# Swaps in a nanobody designed against UPF0102 protein GX604_01360

Target, UPF0102 protein GX604_01360 from an Actinomycetes bacterium: MKVTSTSKGRLAEDVALLHVENLGWEVLATRFHTPAGEVDILAWDQGCLVVIEVKARSGVRYGEGLEAVGPRKVRRLLGAAAYWLAGLERPPVMGVRLDVIVVELDTNSPRLLRHLRDVLAA

Starting nanobody (VHH): DVQLQASGGGSVQAGGSLRLSCVASQNIDDFSSMGWYRQVPGSQRERVALIGYVRTIYAGSVEGRFTISRDNAKNSIYLQMNNLKPEDSAVYYCRALINGVYWGQGTQVTVSS

This is the structural model for those sequences.
Amino acid sequence: MKVTSTSKGRLAEDVALLHVENLGWEVLATRFHTPAGEVDILAWDQGCLVVIEVKARSGVRYGEGLEAVGPRKVRRLLGAAAYWLAGLERPPVMGVRLDVIVVELDTNSPRLLRHLRDVLAA
Amino acid sequence: DVQLQASGGGSVQAGGSLRLSCVASQNIDDFSSMGWYRQVPGSQRERVALIGYVRTIYAGSVEGRFTISRDNAKNSIYLQMNNLKPEDSAVYYCRALINGVYWGQGTQVTVSS
Repeated sequence: MKVTSTSKGRLAEDVALLHVENLGWEVLATRFHTPAGEVDILAWDQGCLVVIEVKARSGVRYGEGLEAVGPRKVRRLLGAAAYWLAGLERPPVMGVRLDVIVVELDTNSPRLLRHLRDVLAA
Repeated sequence: DVQLQASGGGSVQAGGSLRLSCVASQNIDDFSSMGWYRQVPGSQRERVALIGYVRTIYAGSVEGRFTISRDNAKNSIYLQMNNLKPEDSAVYYCRALINGVYWGQGTQVTVSS
């Protein structure tokens, strides 16, 4: 099976999604589109709403800066999370955090490279 | 809104087989995952099997005995359940994940000793 750029995105999301499921978190939505932005995965971890950005990498590994989420993207992701929270009847939220999952792709063996938790914590 | 119709439950003696089916009301090509959960009275729903884009996961208690599969042309997923045990008796629920989580009605599976 040949892997295209669109297929690489779907493979990375698949790896990330099943990783989150295996952590025992409750997946709430995927590819959650709002006027504020789009979130790759939304999940519940012990009352915390986790916004998850999935990044796919092929080939040579780059430094930590390549896995960062810029301020504009952070605002969009948190805005989208607010849309989700506004739709809940009872949102007992222990807060919102942003995680980044990095997936290393190759033709036949996509795999989890890193799960960076709470990347906005100082 | 996604509607899911599960079927194929029934009664069978231990060691037997059943095949569950779940039909979605829309094209499943774009779903992030579909899967099967089960519940006995008084317990929480537990994950049995999930199928994503190309990968699957199974609960340890069913690995090697159950197989989840997908037929996009029929907007369906299936759960082939072999070597059934009394512990597998439960109501089985189909779940779909796309922009949110959607559940089907349950189908009862009863495995007698």

Residues are numbered sequentially along each chain, not by an antibody scheme. The site on the target combined a helical face (Arg10, Leu11, Asp14, Leu17, Leu18, Glu21, Asn22) with a neighbouring strand region (Val27 to Phe32). At the start, the nanobody's CDR2 lay along the helix, CDR3 mainly met the strand, and CDR1 reached target Thr30 and Arg31. Binder Arg47 and Arg95 both formed salt bridges with target Glu21.

Nothing here was measured: the complexes were predicted, and each effect on binding was inferred from how the modelled interface scored. Every mutant carried one swap in the nanobody and was compared with the parent sequence, meaning the best design up to that point.

## Asp30Thr

Asp30Thr, in CDR1, was predicted to be harmless but no help, and the parent sequence was kept. The aspartate had been involved in a backbone hydrogen bond with target Arg31, whereas threonine only grazed Arg31 and Arg10. Neither that bond nor a negative charge near these arginines appeared essential.

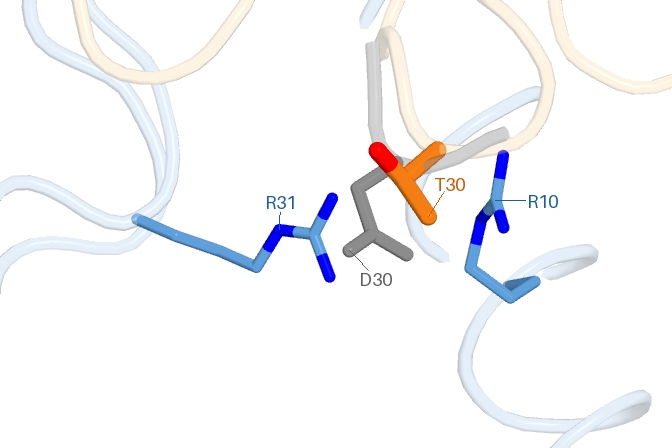
Asp30Thr beside target Arg10 and Arg31, with the old side chain in gray, the new one in orange and target residues in blue. Throughout, dashed lines are the polar contacts of just the one model drawn; the description keeps to bonds found in a majority of the models.

## Ile98Gln

Ile98Gln, in CDR3, left the modelled interaction about as strong as before and was not adopted. Isoleucine had a backbone hydrogen bond with target Thr30. Glutamine kept it and added a bond between the two main chains, while binder Arg55 lost its packing against target Asp14. The polar side chain brought no net gain.

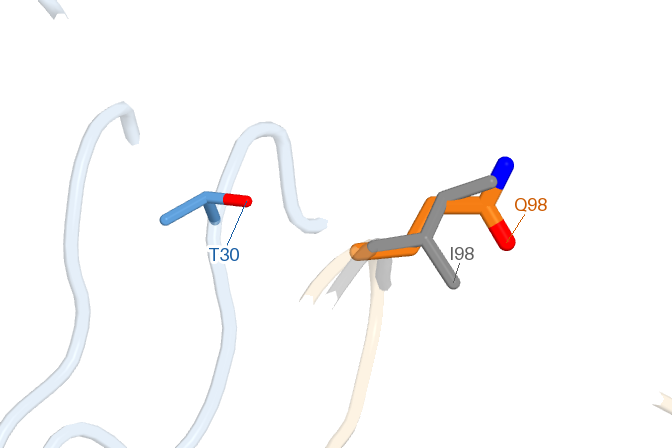
Ile98Gln with target Thr30.

## Phe31Tyr

Phe31Tyr was far inferior by the score and was dropped. This CDR1 phenylalanine only brushed target Arg10 and Arg31, yet with one added hydroxyl the nanobody could no longer be placed reliably. Such light contacts do not explain the result. The ring may sit in a snug, nonpolar setting that shapes the loop.

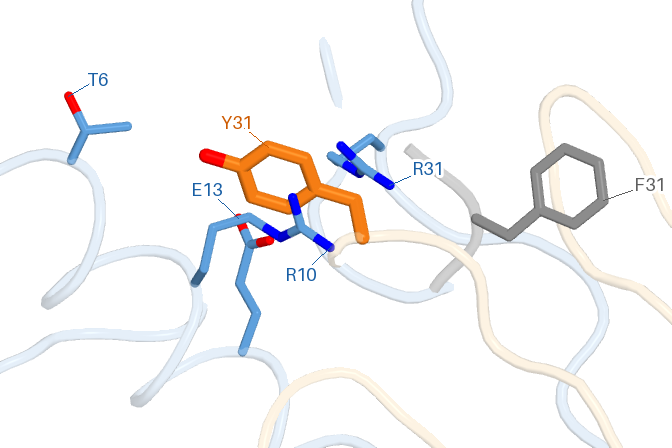
Phe31Tyr laid onto the parent's pose, with target Thr6, Arg10, Glu13 and Arg31.

## Phe31Asp

Phe31Asp was predicted to be very harmful and was also discarded. An acid might seem a natural partner for target Arg10 and Arg31, at the edge of the phenylalanine's reach, but no dependable complex emerged. Both replacements were more polar than phenylalanine, which fits a structural role for the hydrophobic ring without proving it.

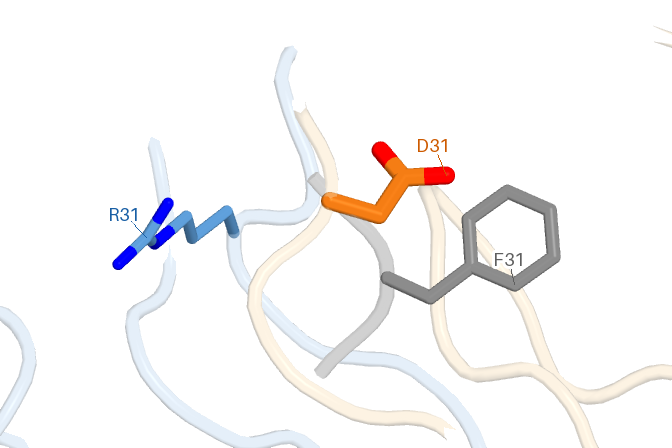
Phe31Asp with target Arg31.

## Ser32Leu

With Ser32Leu the modelled interaction got much weaker, so serine stayed. This CDR1 residue had nestled against target Thr30 and hydrogen-bonded to both Thr30 and Arg31. Leucine is bulkier and has no hydroxyl, and probably suited that close, polar contact poorly. The mutant's position on the target was too uncertain to read contacts from.

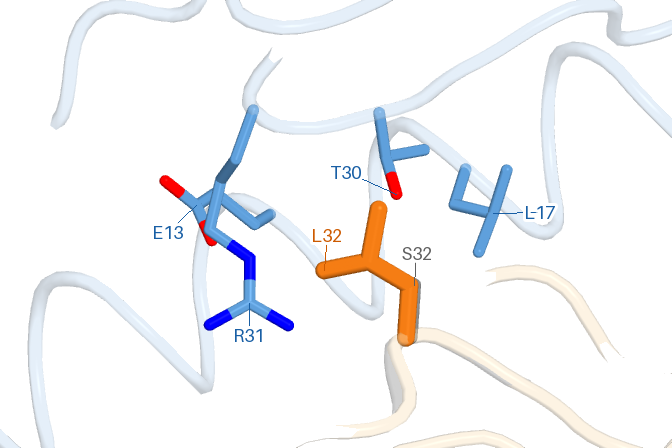
Ser32Leu laid onto the parent's pose, with target Glu13, Leu17, Thr30 and Arg31.

## Thr56Leu

Thr56Leu, in CDR2, made no real difference by the score, and the parent sequence stood. Threonine and leucine alike made only glancing contact with target Leu18. A more hydrophobic side chain seemed to offer little from a position so far to the edge of the interface.

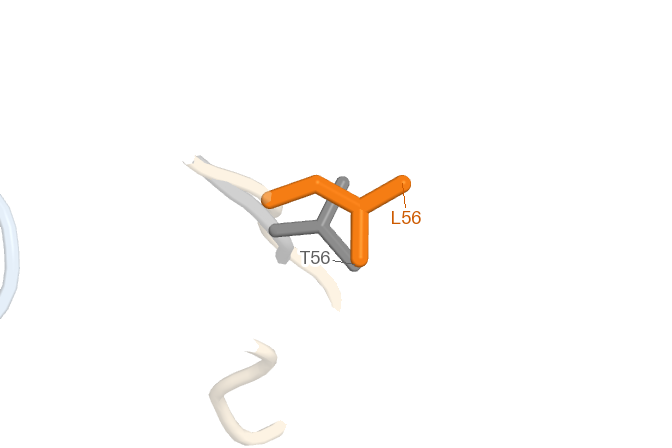
Thr56Leu, with no target residue near enough to be drawn.

## Tyr53Trp

Tyr53Trp, in CDR2, was inferior by the score and was not kept. Tyrosine had rested against target Arg10, Leu11 and Asp14. Tryptophan retained the backbone hydrogen bond to Asp14 but exchanged Leu11 for Arg31. Elsewhere, binder Asp30 gained a salt bridge with target Arg10, and the backbone bond to target Thr30 passed from binder Ile98 to Asn99. The larger ring apparently fitted the helix less well, and the new bonds did not compensate.

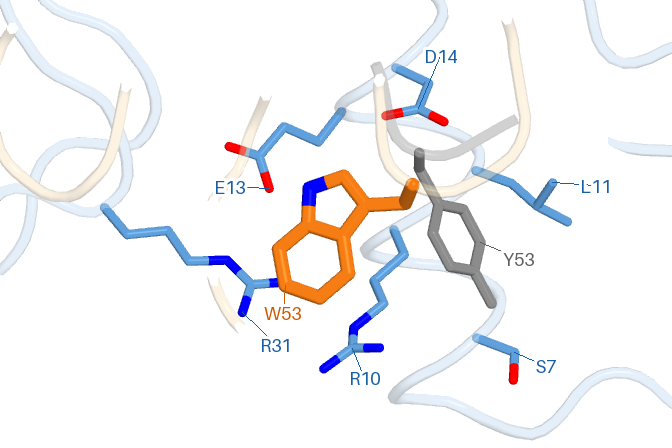
Tyr53Trp among target Ser7, Arg10, Leu11, Glu13, Asp14 and Arg31.

## Ser32Gln

Ser32Gln was predicted to do great harm and was rejected. No trustworthy arrangement of the two proteins was found. Glutamine can form hydrogen bonds, so polarity alone was evidently not enough to replace serine. Its amide may reach too far to reproduce the short links to target Thr30 and Arg31.

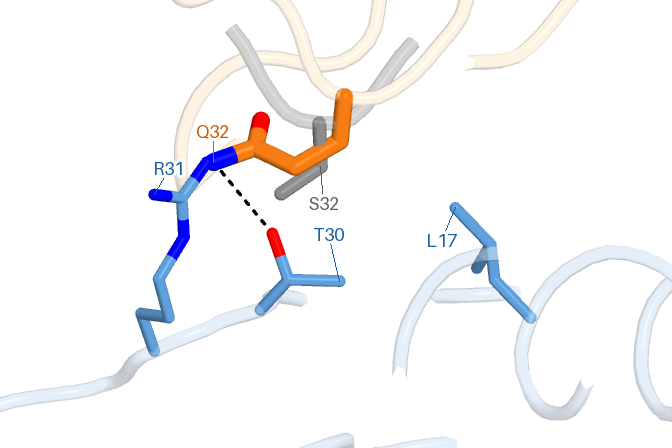
Ser32Gln near target Leu17, Thr30 and Arg31.

## Gly100Asn

Gly100Asn, in CDR3, weakened the modelled interaction, and glycine was retained. It had only skimmed target Leu28 and Ala29, and the mutant gave no reliable complex for comparison. The contacts leave the cause open, though glycine may allow a loop shape or a close approach that asparagine hinders.

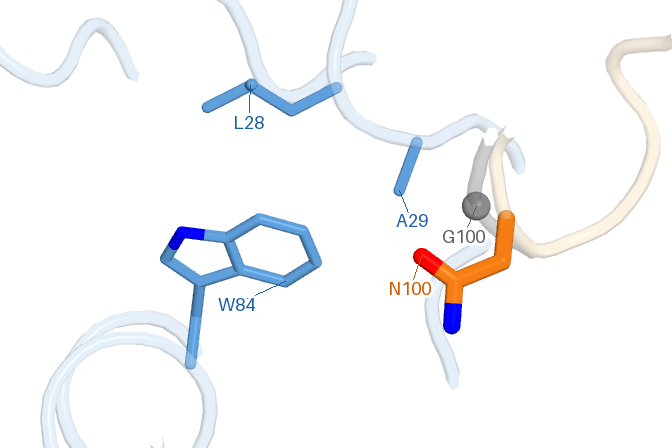
Gly100Asn with target Leu28, Ala29 and Trp84.

## Val101Leu

By the score, Val101Leu was far inferior, and it went no further. This CDR3 valine had leaned against Leu28 on the target's strand, while the leucine mutant had no well-defined placement. Both residues are hydrophobic, so shape was the likelier issue: valine is shorter and branches next to the backbone, which favors an extended chain.

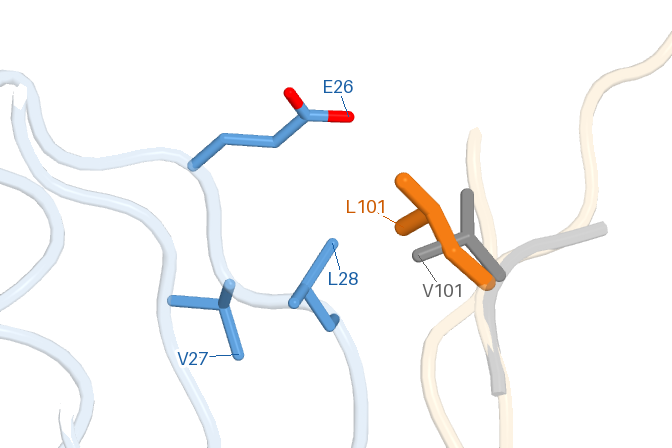
Val101Leu beside target Glu26, Val27 and Leu28.

## Arg55Asn

Arg55Asn, in CDR2, was predicted to be helpful and became the parent sequence. Arginine had stretched across target Asp14, Val15 and Leu18, with a backbone hydrogen bond to Asp14 but no salt bridge. Asparagine kept the backbone bond and the Leu18 contact, and added a further hydrogen bond to Asp14. A short, well-placed amide seemed to serve this acid better than a long, unpaired positive side chain.

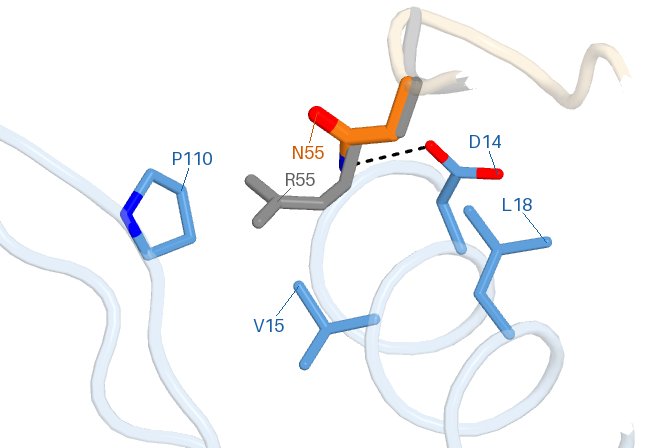
Arg55Asn with target Asp14, Val15, Leu18 and Pro110.

## Ile98Gly

Ile98Gly made the modelled interaction much stronger and joined Asn55 in the parent sequence. Glycine preserved isoleucine's backbone hydrogen bond with target Thr30 and added one between the main chains. Glutamine had made the same bonds without benefit, however, so they cannot by themselves explain the gain. Removing the side chain may have let CDR3 settle against the strand with less strain.

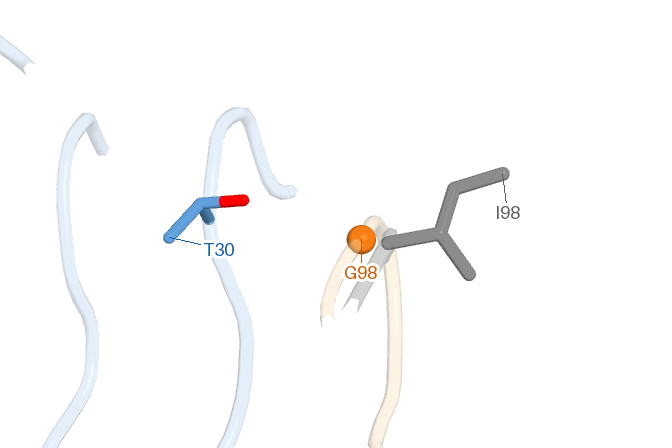
Ile98Gly with target Thr30.

## Tyr53Asn

The modelled interaction became much weaker with Tyr53Asn, so tyrosine remained. In this parent it hydrogen-bonded to target Ser7, besides covering Arg10, Leu11 and Asp14. Asparagine reached only Asp14. Although it formed a hydrogen bond there, binder Val54 and Asn55 lost theirs to the same acid. Tyrosine probably holds this stretch of CDR2 in register, and it is notable that both of its replacements gave up Leu11.

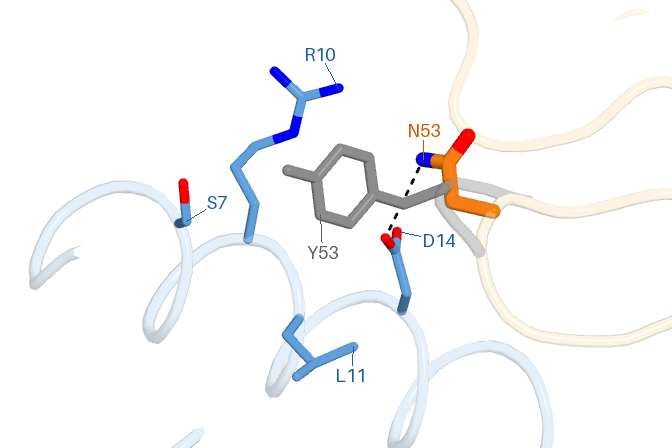
Tyr53Asn with target Ser7, Arg10, Leu11 and Asp14.

## Leu50Phe

Leu50Phe, in CDR2, was predicted to be harmful and was set aside. Leucine had lain against target Glu21, and phenylalanine touched both Glu21 and Leu17. The added contact does not account for a loss. Possibly the rigid ring was an awkward fit next to the glutamate and its salt bridges.

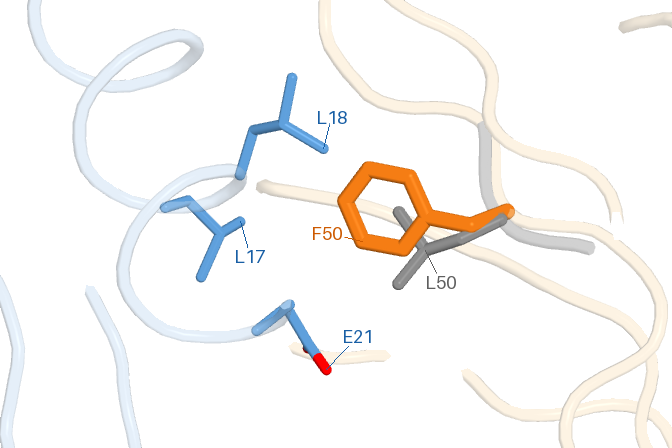
Leu50Phe against target Leu17, Leu18 and Glu21.

## Gly52Met

Gly52Met, in CDR2, was superior by the score and was carried forward with Asn55 and Gly98. Glycine had scarcely reached target Asp14, whereas methionine settled against Leu17 and Leu18. Binder Ile57 also gained contact with target Glu21, while binder Arg47 lost a hydrogen bond to target Asn22. The flexible, nonpolar side chain most likely filled unused space over the two leucines.

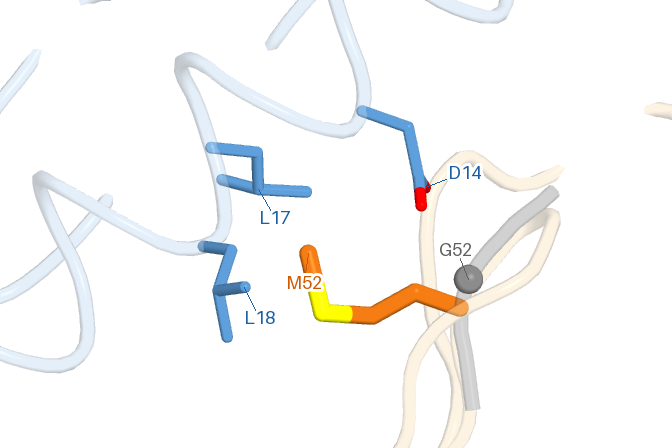
Gly52Met with target Asp14, Leu17 and Leu18.

## Leu50Lys

Leu50Lys was predicted to be neutral and was not taken up. Lysine replaced leucine's packing against target Glu21 with a salt bridge, and binder Phe31 gained a backbone hydrogen bond with target Arg31. Meanwhile, binder Arg47 lost its bond to the Glu21 backbone, and binder Tyr53 and Ile57 lost packing against target Asp14 and Glu21, respectively. These changes seemed to cancel, perhaps because Glu21 already had two arginine partners.

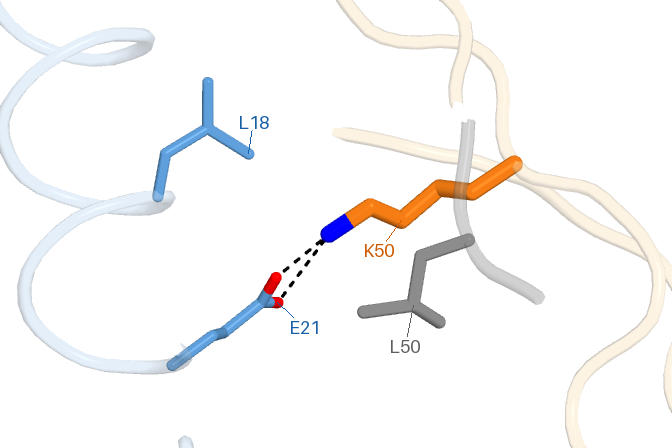
Leu50Lys with target Leu18 and Glu21.

## Val54Asn

With Val54Asn, in CDR2, the modelled interaction was essentially unchanged, and valine stayed in the parent sequence. Both residues touched target Leu11 and made a backbone hydrogen bond with Asp14. This position appeared to work mainly through its main chain, so a polar side chain of similar size was tolerated.

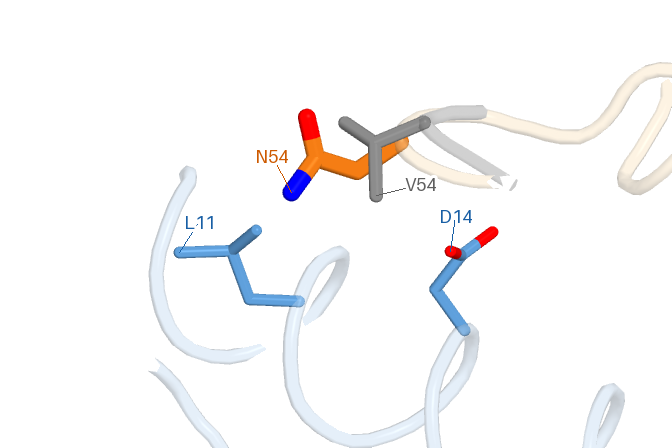
Val54Asn beside target Leu11 and Asp14.

## Arg95Tyr

Arg95Tyr, in CDR3, was predicted to be severely harmful and was abandoned. The salt bridge with target Glu21 disappeared, and the nanobody adopted a different pose in which tyrosine merely brushed target Leu85. The charge pair probably helped to fix the nanobody's orientation, something a neutral ring could not do.

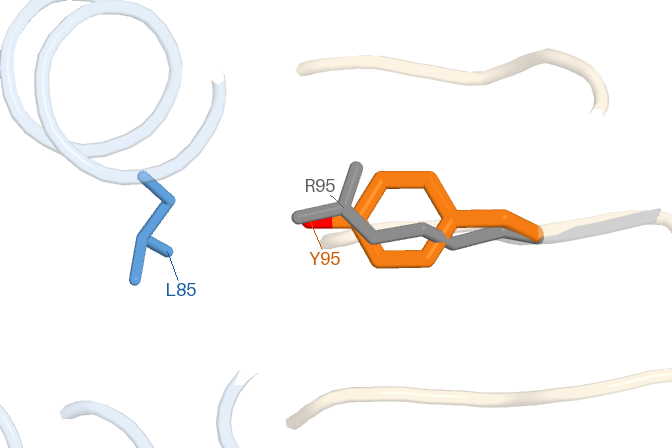
Arg95Tyr with target Leu85, the old binder laid onto the new pose.

## Ser32Arg

Ser32Arg was inferior by the score and left the parent sequence as it was. Arginine lay against target Thr30 and Arg31 and formed a salt bridge with Glu13. It also gave up serine's hydrogen bond to Thr30 and brought a positive charge close to target Arg10 and Arg31, which probably outweighed the new pairing. Its predicted cost was smaller than that of leucine or glutamine in an earlier parent, so size alone did not explain this position.

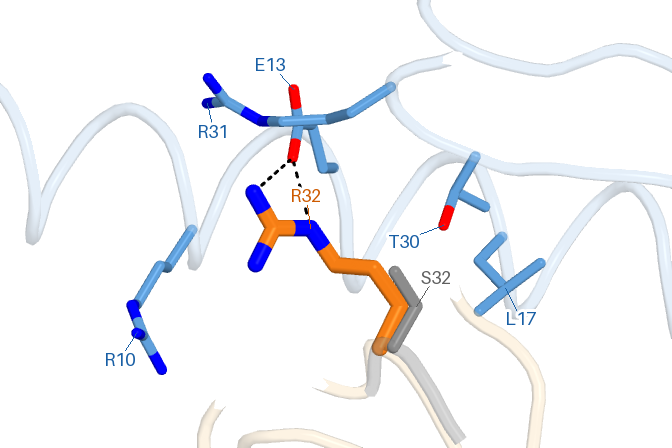
Ser32Arg among target Arg10, Glu13, Leu17, Thr30 and Arg31.

## The resulting design

The best design was Gly52Met + Arg55Asn + Ile98Gly. It was far superior to the starting nanobody by the score, and its interface was predicted with confidence.

Final sequence: DVQLQASGGGSVQAGGSLRLSCVASQNIDDFSSMGWYRQVPGSQRERVALIMYVNTIYAGSVEGRFTISRDNAKNSIYLQMNNLKPEDSAVYYCRALGNGVYWGQGTQVTVSS

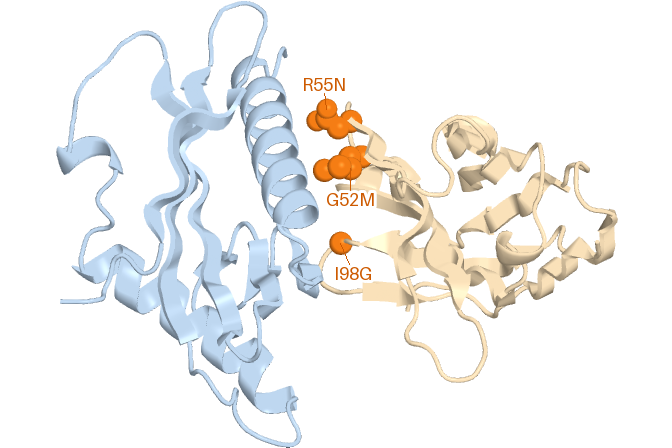
The whole final complex, with the target in pale blue, the binder in pale orange and the side chains that differ from the start as orange spheres.

## What this target wants from a binder

Along the helix, the predictions favor a closely fitted CDR2. Binder position 53 did best with tyrosine, spanning target Arg10, Leu11 and Asp14. Positions 53 to 55 all made backbone hydrogen bonds with Asp14, and a short amide at 55 supplied another bond. Position 52 benefited from flexible, hydrophobic methionine over target Leu17 and Leu18. Target Glu21 was held by binder Arg47 and Arg95 and flanked by Leu50 and Ile57. Of those two charges only Arg95 was tested, and the models favor keeping it, while a third at position 50 added nothing.

Along the strand, the predictions favor compact residues: serine at binder position 32 to bond with target Thr30, glycine at 98 for a main-chain approach to Thr30, glycine at 100, and valine at 101 against target Leu28. Binder Leu97 bridged target Leu17 and the strand but was never varied. Positions 30, 54 and 56 each tolerated the one swap tried.

The models argue against larger side chains at 32, 100 and 101, an aromatic ring at 50, either tryptophan or asparagine at 53, and polar replacements for Phe31, despite its slight contact with the target. New salt bridges did not guarantee stronger predicted binding, and the largest predicted gain came from removing a side chain.